# Tuning a nanobody against an ABC transporter ATP-binding protein

The target is a bacterial ABC transporter ATP-binding protein.

Target sequence: MLAVRDLTTAYGLGAVIHGVSIDVEAGEVVCLLGRNGAGKSTTLRSIMGLTPPRSGRVEFMGRDITGRRPFEVARLGIGYIPDDRRIFADLTVEENLKIVRHVTRRDGRWTIERVYRLFPVLTELRLKHGSALSGGEQKMLAIGRALMGNPRLLILDEPSEGLSPLMVKTLIEAILQIQGEGITLLVADQNVKFARRVGGRGYIMEEGHIRHSGRLEELWAHEEVIRRYLAV

Starting nanobody, numbered sequentially along its chain: QLQLVESGGGLVQPGGSLRLSCEASGSNANLVQEAWYRQAPGKQRELVAWIIGGIFKRYADSVKGRFTISRDNAKNTVYLQMNSLRPEDTAIYYCAANEDIYDSNFAHWGKGTPVTVSS

This is the structural model for those sequences.
């Protein structure tokens, strides 16, 4: 599904990620773990073409997408939820949902009605402006908006950050349902408890490098790895 | 590299009309967000009109009913039709755009076109 090879990306003159390699197979939930500042967002933005890499290669479904413009990447079937989860504050919930379908022009089974079934709270809020939503509601809207593009791969940057325990539970249930629909997921987060609930396989980043990879069950058995690279 | 060029500014009497144009060069019809901002001397730059996905339009309260934003995808051009102009509309008008719906910041800005409304 997604193959990232030796990706090096810089902001200005300084490299932020250094030779990052990640594989995501179709139907997987793969976690990219690490503390804030480890290079997670830069890696995701480089895949999306928002921060073109200095060197390396990104392949999606056998196609080289390295340095392609973000709208081209979206039209190929990659959905993206950035860490700030910026929705259009002055558009309604329903208007926010419609934009991605129009821009990507990807047909499929994700409709507004299906998004409302995934996140019933959005139905009650459908005519409210994005600015009137709580942070957790905005995250649900951002995920629903990305689904409206009928993605094959969904990339989430820090989706659990700042959520109440109830909202984290809702997010976990949604991710598992989205995976059950056949969508592949790449989830970047620092929250170990969240990752244990959603992911099967993962990578641990530190200071712009991949330090560990493997099945998450095996990584969790190594307390020293968790303490060394992840927030406790 | 995307470049935005505004045109259509000038001097007009109160009550008159102008049509501003913003042509994008070095890109095709894949701009997702386009906006018009204005800045009067000594004041902060303010949003005037915003078009998202070619279909969702938003306006500052001060221009609602007088200004219309529109887009010609074939020409890769965004327009601001300004009717019933007032002296308070005097400003430099800037075009802004982004190629991506995932980034709420406008990545590209024009140099501006001056509009003066006076008798």
């Amino acid at each position: 599904m997604l193959a990232v090879r030796d990706l090096t990306t810089a902001y200005g003159l300084g490299a932020v990620i250094h030779g990052v390699s990640i594989d995501v197979e179709a139907g997987e939930v793969v976690c990219l773990l690490g503390r804030n500042g480890a290079g997670k967002s830069t890696t995701l933005r480089s895949i999306m073409g928002l921060t073109p890499p200095r060197s390396g290669r990104v392949e999606f479904m056998g196609r080289d997408i390295t340095g392609r413009r973000p709208f081209e990447v979206a039209r190929l079937g990659i959905g993206y939820i950035p860490d700030d989860r910026r929705i259009f504050a002055d558009l309604t919930v329903e208007e926010n949902l419609k934009i991605v379908r129009h821009v990507t022009r990807r047909d499929g089974r994700w409709t507004i009605e299906r998004v409302y079934r995934l996140f019933p709270v959005l139905t009650e809020l459908r005519l409210k402006h994005g600015s009137a939503l709580s942070g957790g509601e905005q995250k649900m809207l951002a995920i629903g908006r990305a689904l409206m593009g009928n993605p094959r791969l969904l990339i989430l940057d820090e989706p659990s950050e700042g959520l109440s325990p109830l909202m984290v539970k809702t997010l976990i249930e949604a991710i598992l349902q989205i995976q059950g629909e056949g969508i592949t997921l790449l989830v970047a987060d620092q929250n170990v408890k969240f990752a244990r609930r959603v992911g099967g396989r993962g990578y641990i980043m530190e200071e712009g490098h991949i330090r560990h990879s493997g099945r998450l069950e095996e990584l969790w058995a190594h307390e020293e790895v968790i303490r060394r690279y992840l927030a406790v | 590299q995307l470049q935005l060029v505004e045109s259509g500014g000038g001097l007009v009497q109160p009550g008159g009309s102008l049509r501003l144009s913003c042509e994008a060069s070095g890109s095709n019809a894949n701009l997702v967000q386009e906006a018009w901002y204005r800045q009067a001397p000594g004041k902060q730059r303010e949003l005037v009109a915003w078009i998202i996905g070619g279909i969702f339009k938003r306006y500052a309260d001060s221009v609602k009913g007088r200004f219309t934003i529109s887009r010609d995808n074939a020409k890769n051009t965004v327009y601001l039709q300004m009717n019933s102009l007032r002296p308070e509309d005097t400003a430099i008008y800037y075009c802004a755009a982004n190629e991506d719906i995932y980034d709420s910041n406008f990545a590209h800005w024009g140099k501006g076109t001056p509009v003066t409304v006076s008798s």

All structures and binding effects here are predictions, not measurements, and may be mistaken.

## I55S and F56Y

Problem: What happens when the starting nanobody, our first baseline, gains hydroxyl groups in CDR2 through I55S and F56Y?

Solution: Computed binding is about the same, so the baseline stays. Binder F56 lies against target L91, E95 and I99, whereas Y56 hydrogen-bonds to E95 and contacts target H102. Binder S55 grazes H102, where I55 has no steady partner. The new contacts may simply offset the lost ones.

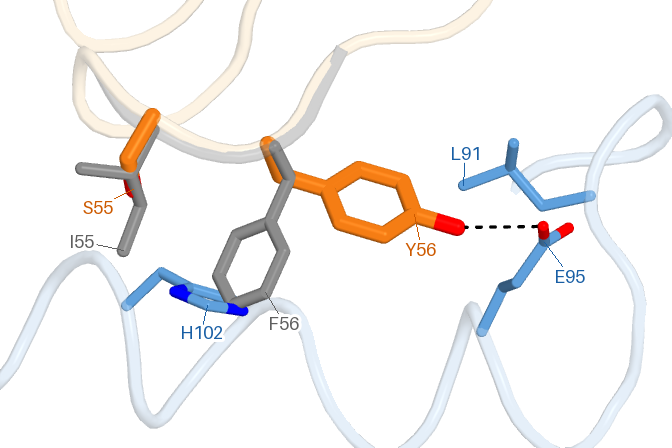
I55S and F56Y near target L91, E95 and H102, with the old binder laid onto the new pose, old side chains gray, new ones orange and target residues blue. Only one of the repeated predictions is pictured each time, with dashes for its possible hydrogen bonds; only those that persist from model to model count as bonds in the text.

## F56L

Problem: How does F56L, which makes an aromatic CDR2 side chain aliphatic, affect the design?

Solution: It is expected to leave affinity roughly unchanged and is not kept. Leucine holds the contact with target I99 but gives up L91 and E95, suggesting that a ring is dispensable here.

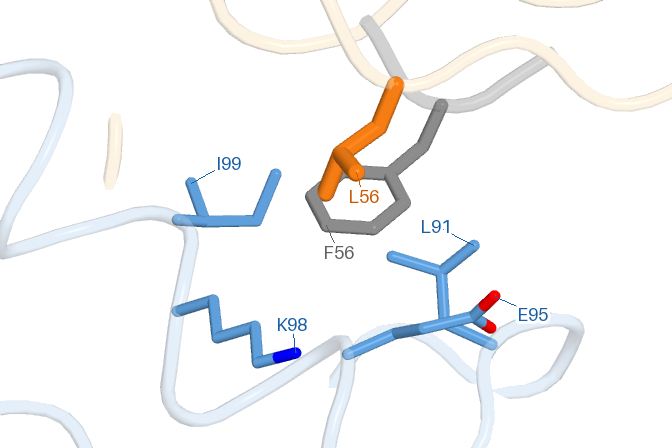
F56L with target L91, E95, K98 and I99.

## N30D and Y102R

Problem: What follows from adding charges with N30D in CDR1 and Y102R in CDR3?

Solution: The pair is computed to be unfavorable and is dropped. In the baseline, binder N30 meets target F71 and binder Y102 meets target Y80. Charges may suit these aromatic surroundings poorly, but the variant cannot be placed reliably, and neither mutation can be blamed alone.

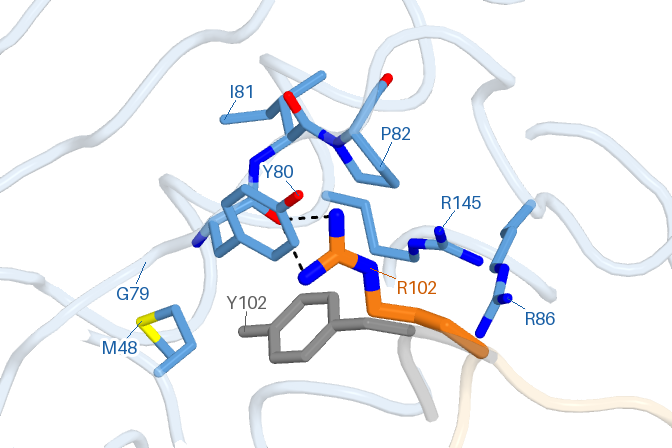
Y102R among target M48, Y80, P82, R86 and R145.

## S27N

Problem: Does it matter if S27N exchanges a CDR1 hydroxyl for an amide?

Solution: Computed binding hardly moves, and the baseline stands. Both side chains only brush target R69, so this position appears to sit at the rim of the interface.

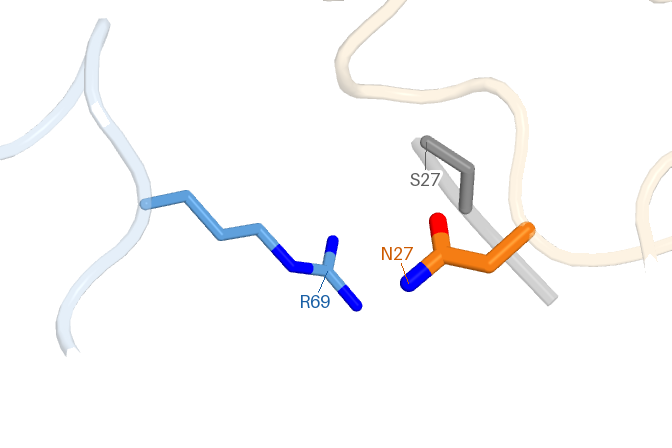
S27N beside target R69.

## N30Y and I101V

Problem: What is the effect of enlarging a CDR1 residue with N30Y while trimming a CDR3 residue with I101V?

Solution: Computed binding goes up sharply, and this design becomes the baseline. Binder Y30 keeps the contact with target F71, now offering it an aromatic ring. Binder I101 touches target V103, while the smaller V101 also reaches I99 and V100.

Elsewhere, binder W50, F56 and Y102 pick up target D90, K98 and M48, respectively. The loops may be settling more snugly, though this design alone cannot divide the credit between the mutations.

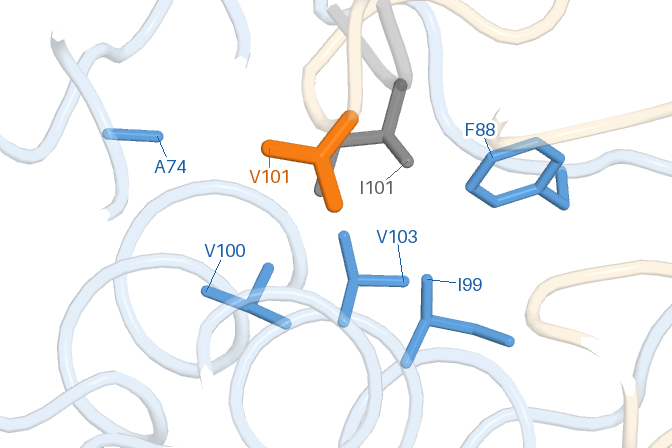
I101V with target A74, F88, I99, V100 and V103.

## Y30N

Problem: What if Y30N restores the CDR1 asparagine while binder V101 stays?

Solution: The reversal is expected to reduce affinity, so Y30 is retained. Either residue contacts target F71, but tyrosine probably covers that ring with more nonpolar surface. Because only one position changes, this comparison shows that Y30 contributes to predicted binding in its own right.

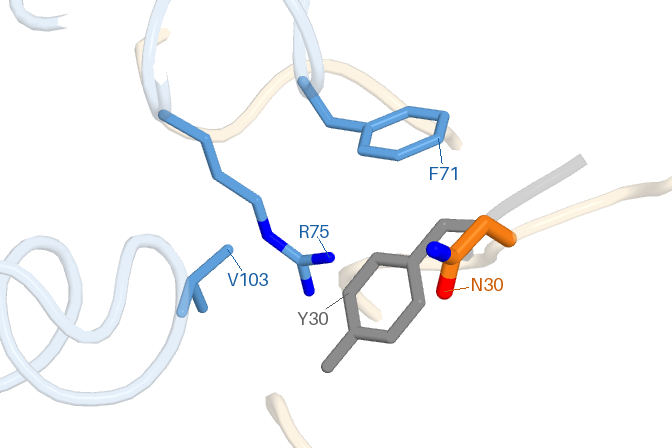
Y30N near target F71, R75 and V103.

## S27R

Problem: How does the design respond to a positive charge in CDR1 from S27R?

Solution: The mutation is computed to be about neutral and is not adopted. In this baseline, binder S27 makes a backbone hydrogen bond to target R69. Arginine instead brings a like charge near R69, and binder R58 loses target L91. Solvent at the rim may soften the repulsion.

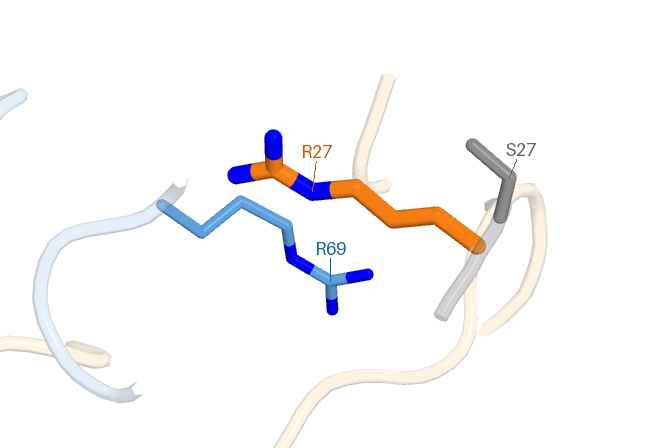
S27R next to target R69.

## D103Y

Problem: What does replacing a CDR3 acid with an aromatic residue, D103Y, do?

Solution: Computed binding goes down, and the aspartate stays. Binder D103 forms a salt bridge with target R86. Tyrosine gives up that pairing, although it hydrogen-bonds to target R45 and Y80 and rests against L50, Y80, P82 and R86.

Next door, binder Y102 loses target G79 and V100. The new contacts apparently fail to repay a broken salt bridge and a disturbed neighbor.

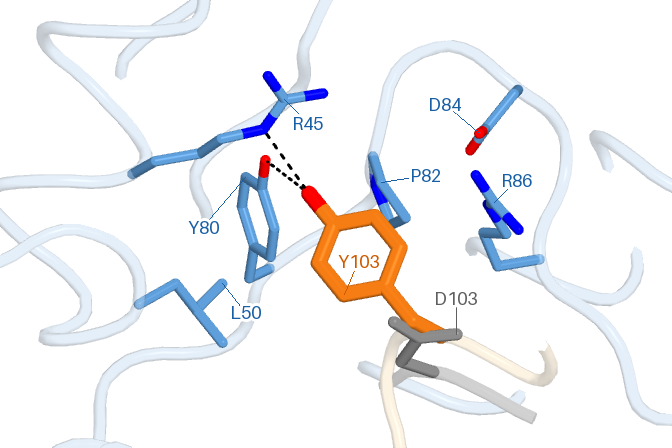
D103Y among target R45, L50, Y80, P82 and R86.

## R58H and D100M

Problem: What comes of replacing charged residues with R58H in CDR2 and D100M in CDR3?

Solution: Together they are expected to hurt badly and are discarded. In the baseline, binder R58 lies along target L91 and forms a salt bridge with E95, while binder D100 contacts target L50. A shorter, mostly neutral histidine is unlikely to keep that bridge. However, the variant has no dependable modelled arrangement, and methionine could also be responsible.

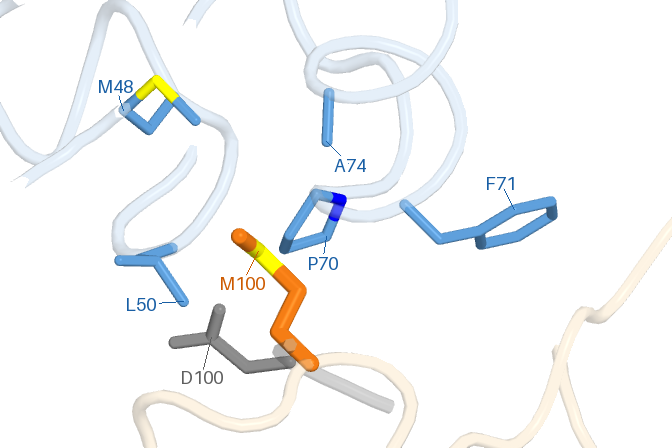
D100M with target M48, L50, P70, F71 and A74.

## A29Y and S104I

Problem: How does the nanobody fare with extra bulk from A29Y in CDR1 and S104I in CDR3?

Solution: Little change in affinity is expected, so the baseline holds. Binder A29 skims target R69, and Y29 adds only a glancing contact with F71. Binder S104 hydrogen-bonds to the backbone of target R86 and I87 and touches F88, while I104 contacts the same residues without those bonds. With gains and losses elsewhere too, the changes seem to cancel.

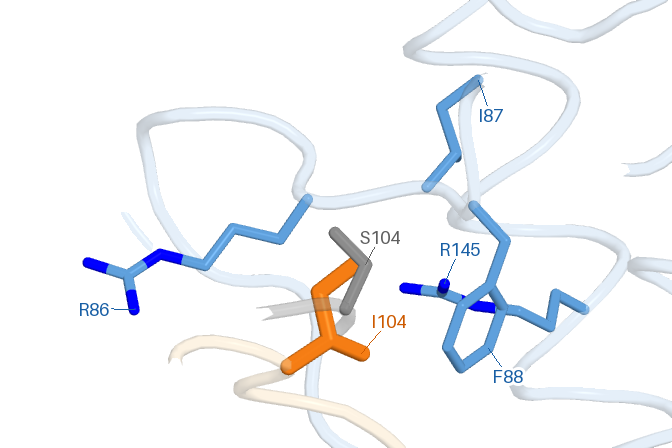
S104I beside target R86, I87, F88 and R145.

## Y30F and Y102V

Problem: What happens when tyrosines in CDR1 and CDR3 are replaced through Y30F and Y102V?

Solution: This design is computed to be strongly unfavorable, and both tyrosines stay. Binder Y30 meets target F71. Binder Y102 nestles among target M48, A74, G79, Y80, V100 and A146 and hydrogen-bonds to the backbone of I78.

Valine is too short to fill that pocket and lacks a hydroxyl, making it the likelier culprit. That remains an inference, since the mutations come together and the variant's placement is uncertain.

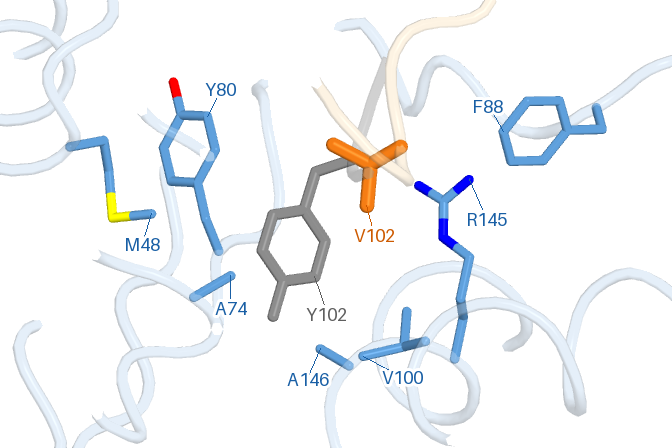
Y102V, laid onto the earlier design's pose, among target M48, A74, Y80, V100 and A146.

## A29S and W50L

Problem: What is the result of pairing A29S in CDR1 with W50L in CDR2?

Solution: The pair is expected to enhance affinity and enters the baseline. Binder S29 lightly touches target F71 as well as R69. Binder W50 presses against target D90, which the leucine scarcely reaches.

Removing a bulky ring beside an acid might ease the fit, but binder F56, R58 and V101 also lose contact with target K98, L91 and I99, respectively. The contacts do not explain the gain, and neither mutation is tested alone.

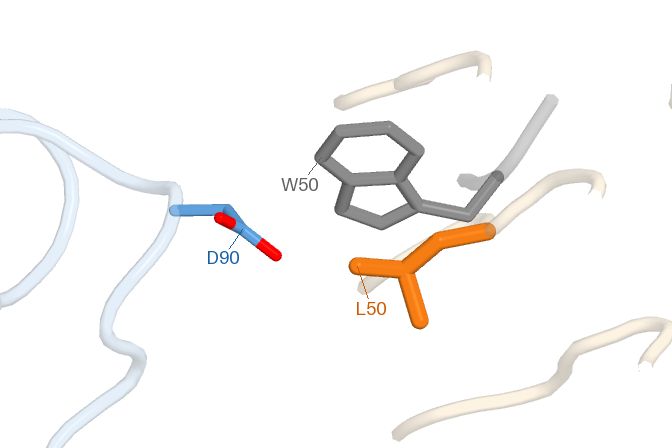
Binder W50L near target D90.

## G53D and V101Y

Problem: How do the larger side chains of G53D in CDR2 and V101Y in CDR3 affect the design?

Solution: Computed binding falls steeply, so neither is kept. Binder G53 makes a backbone hydrogen bond to target H102, and binder V101 sits against target V100 and V103. Either site may lack room for a larger residue, though no trustworthy pose is available to show it.

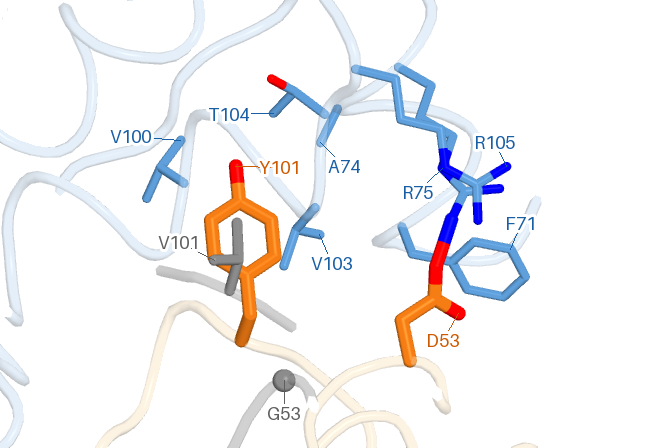
G53D and V101Y with target F71, A74, V100, V103 and R105.

## I52K and G53L

Problem: What if adjacent CDR2 residues change together, as I52K and G53L?

Solution: A large loss of affinity is expected, and the baseline is unchanged. Binder I52 occupies a hydrophobic patch formed by target F88, L91 and I99, where burying a lysine would probably be costly. Leucine could also upset the backbone bond from binder G53 to target H102. The variant's position on the target is unresolved, leaving both explanations open.

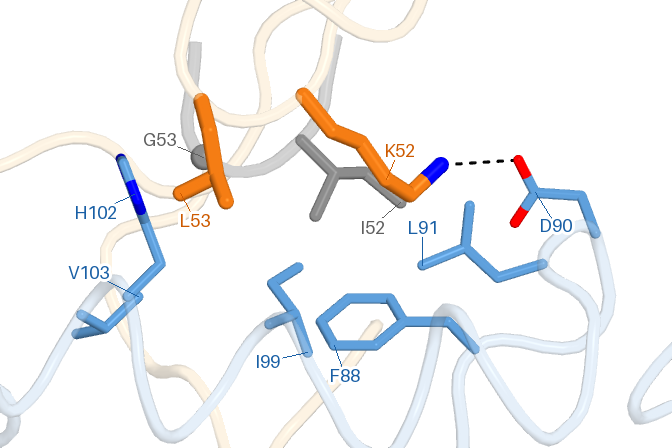
I52K and G53L near target F88, L91, I99 and H102.

## V32F

Problem: What does V32F, a larger hydrophobic residue in CDR1, do on its own?

Solution: It is computed to be highly unfavorable, so valine stays. Phenylalanine keeps the contact with target V103 and adds F71, and the binder framework gains contact with target D90. Yet binder Y30 loses target V103, binder I52 loses target L91, and binder G53 loses its bond to target H102. The ring may wedge the nanobody into a poorer fit.

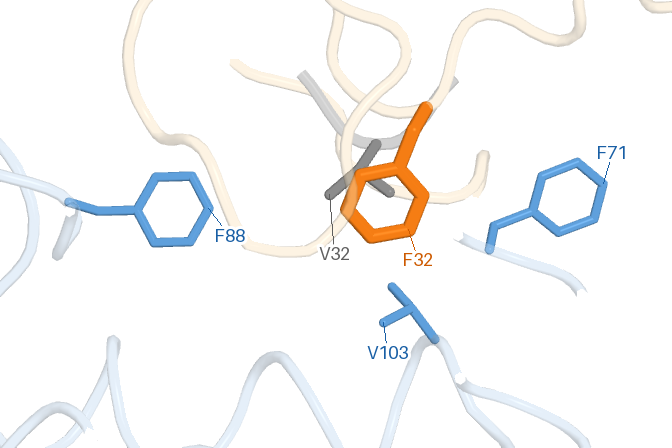
V32F with target F71, F88 and V103.

## I55T

Problem: How does I55T, which makes a branched CDR2 side chain smaller and polar, compare with the baseline?

Solution: The mutation is expected to help and is carried forward. Binder I55 now leans on target I99 and H102, whereas T55 hydrogen-bonds to H102. Binder V32, L47 and L50 gain target F71, D90 and F88, respectively, while some contacts lapse, including the bond from binder G53 to H102.

A hydroxyl plausibly suits the histidine. Serine also has one and brings no gain in the earlier design, but that design includes F56Y and starts from a different baseline.

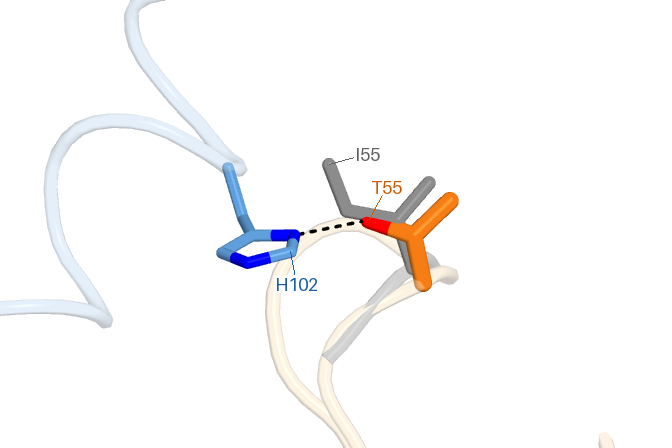
I55T beside target H102, with the old binder laid onto the new pose.

## Y102E and F106I

Problem: What follows when Y102E and F106I exchange CDR3 rings for acidic and aliphatic side chains?

Solution: Computed binding goes far down, and the pair is rejected. Binder E102 keeps target Y80 and the backbone hydrogen bond to R145, but loses the rest of the tyrosine's pocket. Binder F106 contacts target F88, while I106 finds no steady partner. Both losses could contribute.

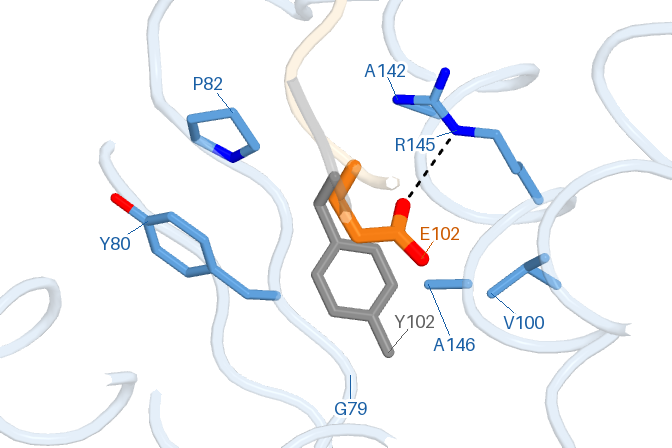
Y102E among target G79, Y80, V100, R145 and A146.

## What this target wants from a binder

The best design carries A29S, N30Y, W50L, I55T and I101V. Its computed binding is far above that of the start, and its interface is predicted with moderate confidence.

Final sequence: QLQLVESGGGLVQPGGSLRLSCEASGSNSYLVQEAWYRQAPGKQRELVALIIGGTFKRYADSVKGRFTISRDNAKNTVYLQMNSLRPEDTAIYYCAANEDVYDSNFAHWGKGTPVTVSS

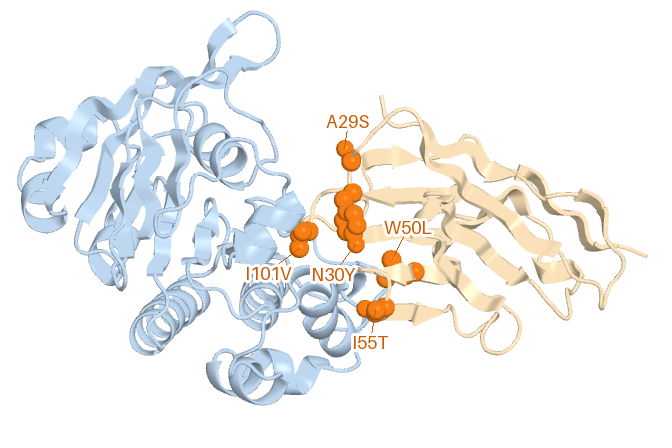
The final complex, with the target pale blue, the binder pale orange and side chains that differ from the start as orange spheres.

The predictions favor tyrosine at binder position 30, against target F71, and at 102, in the pocket around target M48, Y80 and V100. Every design replacing Y102 fares worse, though each carries another mutation too. Compact hydrophobic residues suit the nearby surface: binder V32 and V101 against target F71 and V103, and binder L50 and I52 around target F88.

Among polar residues, the predictions favor binder T55 for target H102, binder D103, which can pair with target R86, and, less certainly, binder R58 for target E95. Binder positions 27 and 56 tolerate the substitutions tried. The changes to avoid are a bulky ring at 32 or 103 and, judging from paired mutations, charge at 52 or 102 and large side chains at 53 or 101.